# Redesigning a nanobody against bacterial IF-3: S33N + L54R through L54I

The target is translation initiation factor IF-3 from a Bacteria candidate phylum, possibly just one domain of it. IF-3 helps bacteria start protein synthesis at the small ribosomal subunit. The binder is a nanobody, and residues in both chains are numbered sequentially along the sequences shown, not by an antibody scheme.

Target sequence: MTLRARINNQIRVPEVRVIDDAGKMVGIMKTEEALALAREKEVDLVEISPQAKPPVVKLLNYDKYRYQQEKAAQEAKKKVKKVTMKGIRLSIRIGEHDLNFKSKQTVEFVQEGNKVKVDVVMRGREQAHPELAFDLIKKFQSLITIPFIKEAGPTKMGNTVSIIIGPQSK

Starting nanobody: QVQLQESGGGLVQPGGSLRLSCAASGTIFRISSMGWYRQAPGKERELVASIFSLGSTYYAESVEGRFTISRDNVKNTLYLQMNSLKPEDTAMYYCRDRLSGSWGQGTQVTVSS

Structure prediction before any mutation:
């Protein structure tokens, strides 16, 4: 349930910070003076930041604002799903069971339309042998049973070798 | 009650300046919440600028950047500095004390070449 903004006489605080209908900051005034200004301009006084000190209000036509908010919400429901970046971490000493588990996780993320950053983290003496991290990345790719695109890497940065994979475009 | 007397109007060329004054008398309170309004021939009276009790100011979009409202609480006088005047600023200008609701009698501003 979305809380409705307080408007006009619902605004009971003694002072408010006013933003005018052009978006310009007017400043702090007594609430009754802000209400009078709204009446003179034939608009509403709408509380947009109730937690501010003093609360922030804006001069605007509330019915038009509500209609535009509802229309924007309907358009947002129609928009394409947002692609995110998921992270998978491997260690050089990862066991076969855990490697297979993480490969399944990666498949699921890619099937959902996400990009996946796979990091092989080297510890201690392992840092002297970055070829092992590159080999593990190669092995991990072979366990991905669905089509994918290699978007970046493999690259070494510090103690980590990384690859970014994502869904294959159709 | 509060009596308001505007002065400072007159004839000025486009691009010129005028400073309007509004002297308040008879009020128990110092002037604190005041406005300047104008009425052009055939039009309704409109708000031009306000100064509020805590010092904030508001300007109509048509005068923003050209007009400045101020007050002198020692003299009980409200001012409107009008710069870069245009023919469309031609009107009778009124001050108003929001506390009492009183209006002044007006001062004519005419901008023409």
């Amino acid at each position: 349930m979305t809380l409705r903004a307080r408007i006009n006489n619902q605004i009971r605080v003694p002072e408010v910070r006013v933003i005018d209908d052009a978006g310009k900051m007017v400043g702090i005034m007594k609430t009754e003076e802000a209400l009078a200004l709204a009446r003179e301009k034939e608009v509403d006084l709408v509380e947009i930041s109730p937690q501010a000190k003093p609360p922030v209000v804006k001069l605007l036509n509330y019915d038009k604002y509500r209609y535009q908010q509802e229309k924007a919400a309907q358009e947002a429901k129609k928009k394409v799903k947002k692609v995110t970046m998921k992270g998978i971490r491997l260690s050089i000493r990862i066991g076969e069971h855990d490697l297979n588990f993480k490969s399944k996780q990666t498949v699921e993320f890619v099937q959902e339309g996400n990009k996946v950053k796979v990091d092989v983290v080297m510890r201690g003496r392992e840092q002297a042998h970055p070829e092992l991290a590159f080999d593990l990345i190669k092995k991990f790719q072979s366990l991905i049973t669905i089509p994918f695109i290699k978007e970046a890497g493999p690259t070494k940065m510090g103690n980590t070798v990384s690859i970014i994979i994502g869904p294959q475009s159709k | 009650q509060v009596q308001l007397q505007e002065s400072g109007g007159g004839l000025v060329q486009p691009g010129g300046s005028l400073r309007l004054s509004c002297a308040a008398s008879g009020t128990i309170f110092r002037i604190s919440s005041m406005g300047w309004y104008r009425q052009a021939p055939g039009k309704e009276r409109e708000l031009v600028a306000s100064i509020f009790s805590l010092g904030s100011t508001y300007y109509a979009e048509s005068v923003e950047g050209r007009f400045t409202i101020s007050r002198d609480n020692v003299k009980n006088t409200l001012y409107l500095q009008m710069n870069s005047l245009k023919p469309e600023d031609t009107a009778m200008y009124y001050c108003r004390d929001r506390l009492s609701g009183s209006w002044g009698q007006g001062t004519q501003v005419t901008v023409s070449s």

Both the structures and the outcomes below are computed: each interface was generated by a model and then scored to predict the effect on binding, and nothing was measured.

In the starting model, the nanobody sat on a helix and a neighboring strand of the target. CDR2 did much of the work. Binder F52 lay against target M29, E33 and L37, S53 hydrogen-bonded to E33, L54 covered E15 and M29, S56 met G27 and I28, and Y58 reached V26, L37 and K41. In CDR1, binder S33 also bonded to target E33. CDR3 supplied two arginines, R96 and R98, both salt-bridged to target E40, which also bonded to framework Y37. Framework E64 paired with target K24.

Each variant was built on the best design so far, which I'll call the baseline.

## S33N + L54R

This variant carried two changes. Binder S33, in CDR1, hydrogen-bonded to target E33 and sat against it. Binder L54, in CDR2, made nonpolar contact with target E15 and M29.

With S33N and L54R together, binding was predicted to weaken by a large margin, so the baseline stayed put. The model gave no trustworthy placement for either new side chain. A likely problem is swapping a greasy leucine for a charged arginine beside M29, but the pair was tested together, so the blame can't be divided.

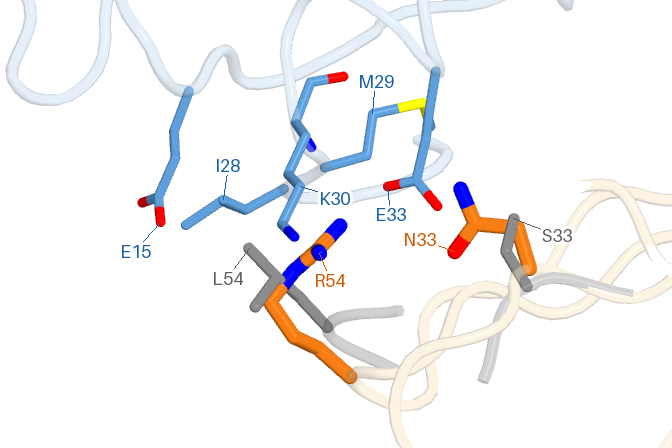
Close-up of S33N and L54R near target E15, M29 and E33, with the old side chains in gray, the new ones in orange and the target's residues in blue. In every panel, a dashed line is a polar contact in that particular model; a bond that most other predictions lack is treated as absent in the text.

## Y58S

Binder Y58, in CDR2, rested against target V26, L37 and K41, and hydrogen-bonded to K41.

Y58S left the nanobody a much weaker binder, by prediction, and was not kept. S58 had no reliable pose. Serine keeps a hydroxyl but loses the aromatic ring, so the probable cost was the broad surface that had covered V26 and L37.

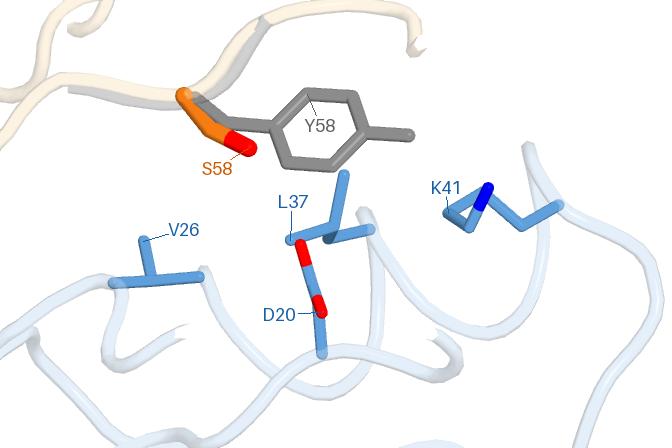
Close-up of Y58S near target V26, L37 and K41.

## S56G

Binder S56, in CDR2, touched target G27, and its side chain hydrogen-bonded to the backbone of I28.

The predicted effect of S56G on binding was detrimental, though not among the most severe, and the baseline kept its serine. The model was unsure where G56 belonged. Glycine has no side chain to make the bond to I28, which probably accounts for at least part of the loss.

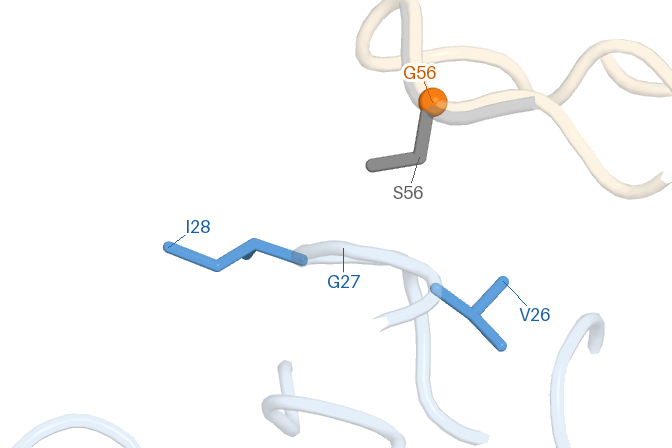
Close-up of S56G near target V26, G27 and I28.

## S56Q

The same serine, with the same contacts to target G27 and I28, was next changed to glutamine, which is also polar but considerably longer.

As for S56Q, the nanobody ended up binding far worse in the prediction, and the change was dropped. Q56 could not be placed with confidence. Since glutamine can still hydrogen-bond, its extra size is the likelier difficulty.

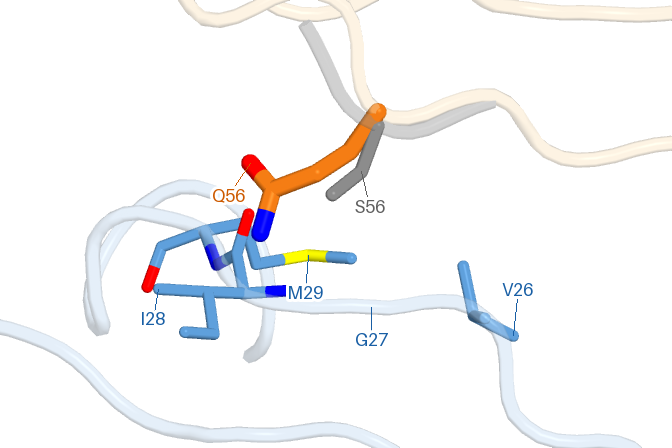
Close-up of S56Q near target V26, G27, I28 and M29.

## Y58W

Back at binder Y58, which covered target V26, L37 and K41 and bonded to K41, this change kept an aromatic side chain but made it larger and removed the hydroxyl.

The complex formed by IF-3 and the nanobody bearing Y58W was predicted to be looser than with the baseline, so tyrosine remained. W58 had no dependable pose. Being aromatic evidently wasn't enough here; the lost hydroxyl, the added bulk or both may have mattered.

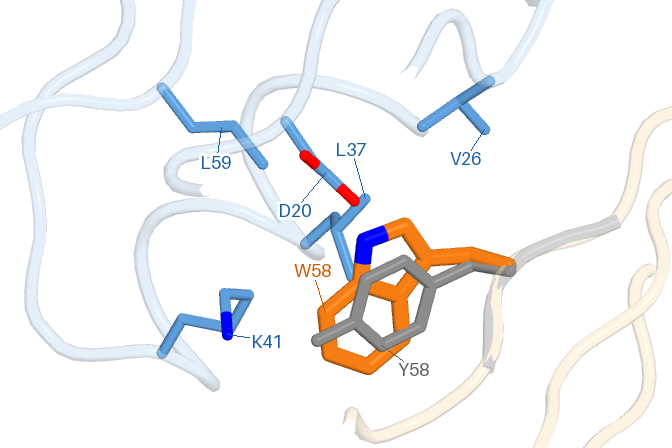
Close-up of Y58W near target V26, L37 and K41.

## S56L

This change put a larger, nonpolar side chain at binder S56, the residue that touched target G27 and bonded to the backbone of I28.

If you made S56L in this nanobody, predicted binding to IF-3 went down sharply. The baseline was unchanged. No convincing position emerged for L56. Leucine's side chain can't hydrogen-bond, and it is bulkier than serine, so either property could have hurt.

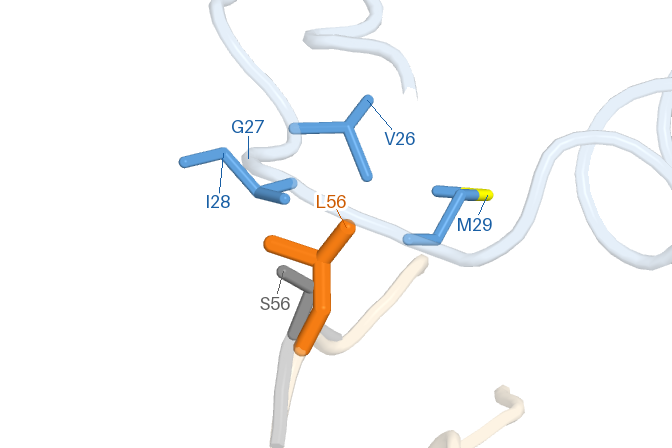
Close-up of S56L near target V26, G27, I28 and M29.

## S53N

Binder S53, in CDR2, hydrogen-bonded to target E33 through its backbone and also through its side chain.

With S53N, predicted binding weakened, and the baseline kept S53. The pose of N53 was too uncertain to read contacts from. Asparagine is polar too, so lost polarity doesn't explain this; its larger size is a possible reason.

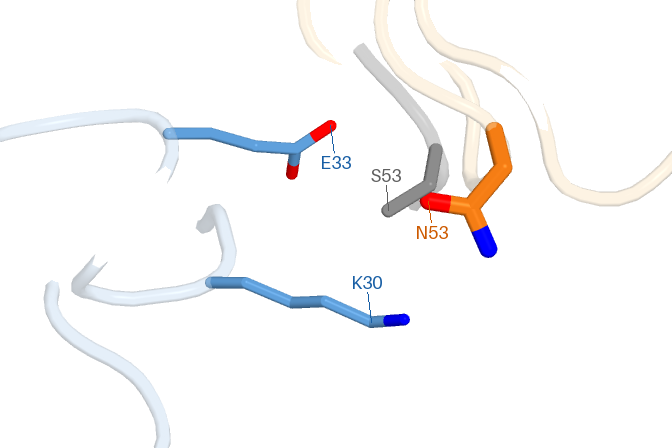
Close-up of S53N near target K30 and E33.

## L99A

Binder L99, in CDR3, had no consistent contact with the target. The change trimmed it to a much smaller nonpolar residue.

L99A left the nanobody a stronger binder, by prediction, and was carried forward into the baseline. A99 didn't touch the target either, so the contacts don't explain the gain. An indirect effect within the loop is possible, but nothing here shows it.

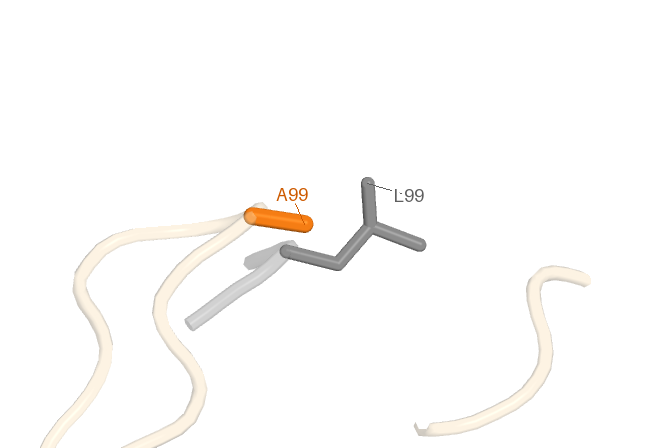
Close-up of L99A, with no target residue near enough to be drawn.

## R98K

Next door in CDR3, binder R98 formed a salt bridge with target E40. Lysine carries the same positive charge on a different side chain.

The predicted effect of R98K on binding was favorable, and the baseline now held both K98 and A99. K98 kept the salt bridge to E40. Matching charge probably explains why the contact survived, but not why lysine scored better than arginine.

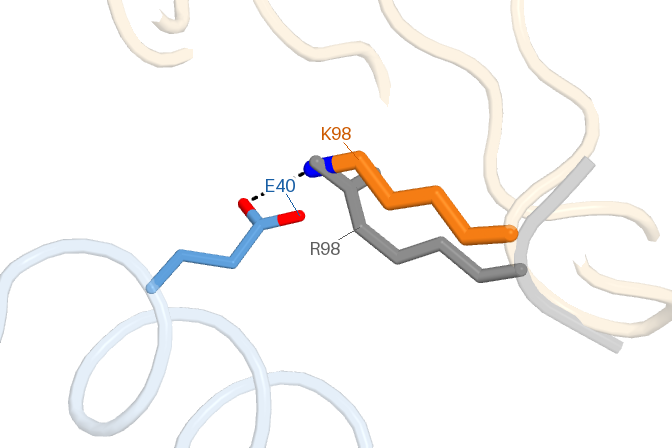
Close-up of R98K near target E40.

## S100R

Binder S100, also in CDR3, made no steady contact with the target. This change gave it a long, positively charged side chain.

As for S100R, the nanobody was predicted to bind about as well as before, and the change wasn't adopted. R100 found no lasting partner on the target, which fits the flat result: a charge likely adds little when it meets nothing.

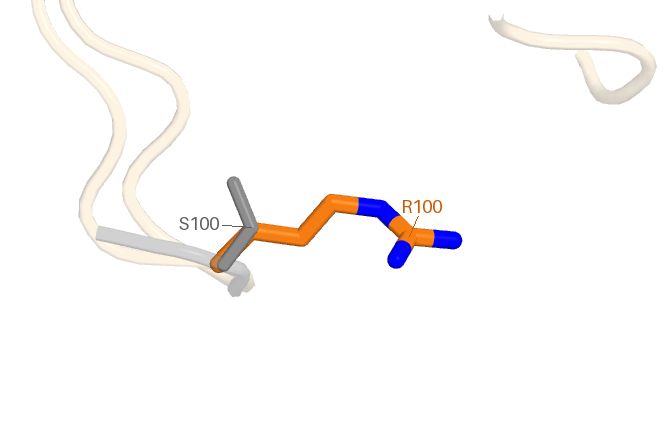
Close-up of S100R, with no target residue near enough to be drawn.

## S53R

Here binder S53, still bonded to target E33 through backbone and side chain, was replaced by a large, positively charged residue.

The complex formed by IF-3 and the nanobody bearing S53R was predicted to be much looser than with the baseline, which therefore kept serine. The model couldn't settle R53. On charge alone, arginine should suit E33, so its size is the more likely obstacle.

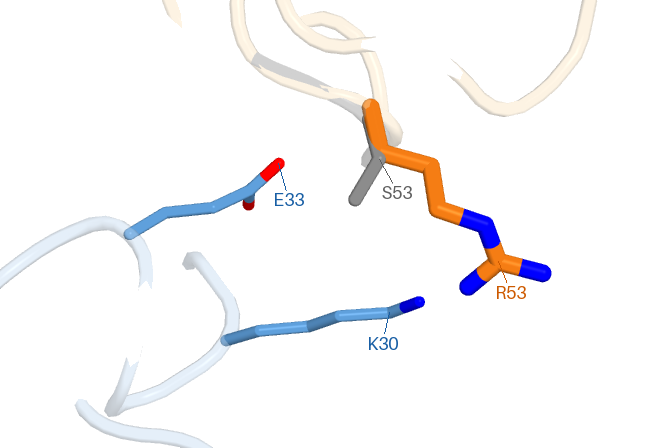
Close-up of S53R near target K30 and E33.

## F52H + T57S

Two CDR2 changes came together. Binder F52 lay against target M29, E33 and L37, while T57 made only marginal contact with V26.

If you made F52H and T57S in this nanobody, predicted binding went down by a large margin, and neither was kept. Both new residues lacked a credible pose. Histidine is smaller and more polar than phenylalanine, a plausible handicap beside M29 and L37, but the two changes weren't separated.

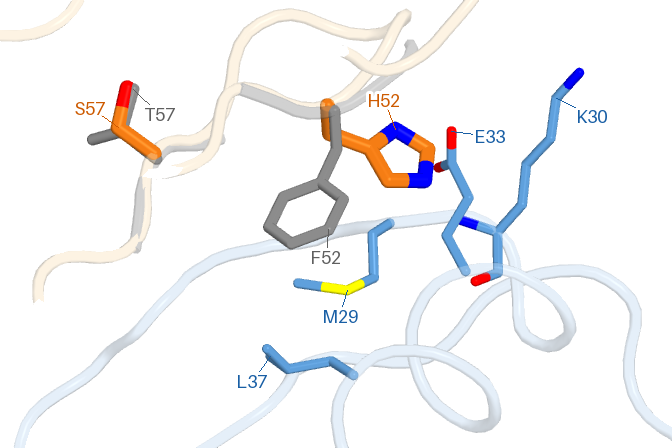
Close-up of F52H and T57S near target M29, E33 and L37.

## S56G + S100R

This variant joined two changes already seen singly: S56G, at the serine contacting target G27 and I28, and S100R, at the CDR3 position without a target contact.

With S56G and S100R together, predicted binding weakened, and the baseline stood. G56 only grazed V26, G27 and I28, and R100 again touched nothing. Binder T57 gained a backbone-to-backbone hydrogen bond with V26, which evidently didn't compensate. As S100R alone had been neutral, S56G is the likelier culprit.

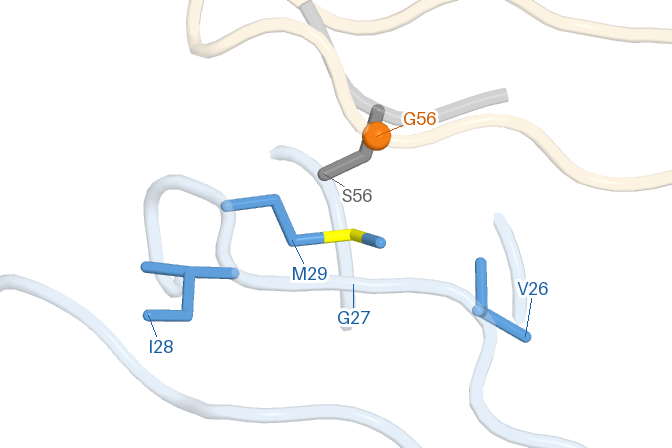
Close-up of S56G near target V26, G27 and I28, from the variant that also carried S100R.

## I31R + S53T

Binder I31, in CDR1, had no steady target contact. S53 made its two kinds of hydrogen bond to target E33.

I31R and S53T together left the nanobody a stronger binder, by prediction, and both joined the baseline. T53 kept the backbone and side-chain bonds to E33 and added close packing against it; R31 contacted nothing steadily. Threonine keeps serine's hydroxyl and adds a methyl group, which may have helped, but I31R was never tested alone.

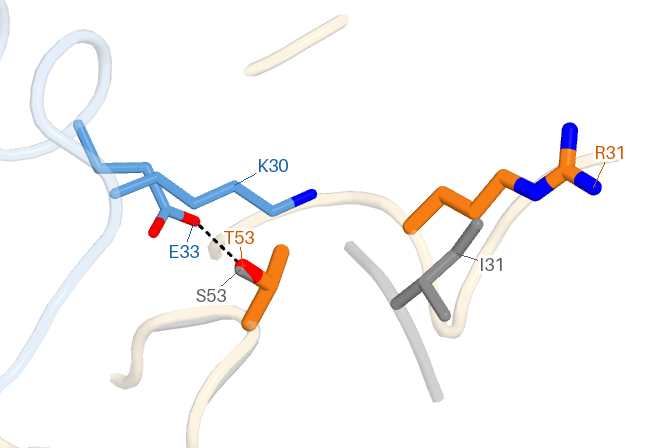
Close-up of I31R and S53T near target K30 and E33.

## L54I

In the updated baseline, binder L54 lay against target E15, I28 and M29. Isoleucine is equally nonpolar and the same size, but branched differently.

The predicted effect of L54I on binding was strongly detrimental, so leucine stayed. I54 touched the same three residues, so the contact list doesn't explain the drop. Side-chain shape may matter here, but that is a guess.

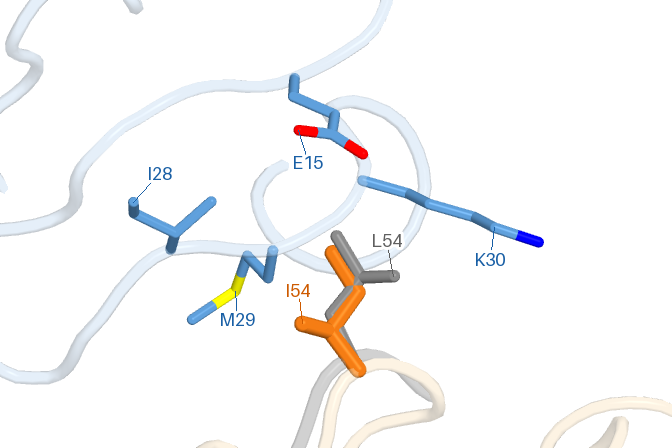
Close-up of L54I near target E15, I28 and M29.

## The final design

The best design carried I31R, S53T, R98K and L99A, and was predicted to bind far better than the starting nanobody. Confidence in its modelled interface was moderate.

Final nanobody: QVQLQESGGGLVQPGGSLRLSCAASGTIFRRSSMGWYRQAPGKERELVASIFTLGSTYYAESVEGRFTISRDNVKNTLYLQMNSLKPEDTAMYYCRDKASGSWGQGTQVTVSS

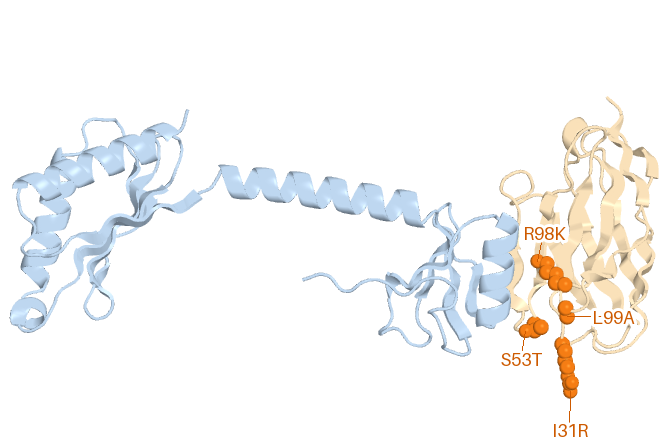
The whole final complex, with the target in pale blue, the binder in pale orange and the side chains that differ from the start as orange spheres.

## What this target wants from a binder

The predictions favor a CDR2 that stays close to its present form. Position 58 wants tyrosine, with both ring and hydroxyl, over V26, L37 and K41; serine and tryptophan each fell short. Position 56 wants a small side chain that can hydrogen-bond to the backbone of I28: glycine, glutamine and leucine all lost ground. Position 53, facing E33, favors a compact hydroxyl residue. Serine worked and threonine was in a winning pair, while asparagine and arginine did worse.

Position 54 favors leucine beside E15, I28 and M29. Even isoleucine was predicted to be much worse, and arginine failed in a pair. Phenylalanine at 52 looks worth keeping against M29 and L37, though its only replacement was tested alongside T57S.

In CDR3, a positive charge at 98 suits E40, with lysine predicted to beat arginine. R96 to E40, E64 to K24 and Y37 to E40 also belong to the modelled interface, but were never varied. Away from direct contact, alanine at 99 helped for reasons the contacts don't show, and arginine at 100 brought nothing. The main things to avoid are bulk at 53 and 56, and the loss of tyrosine at 58.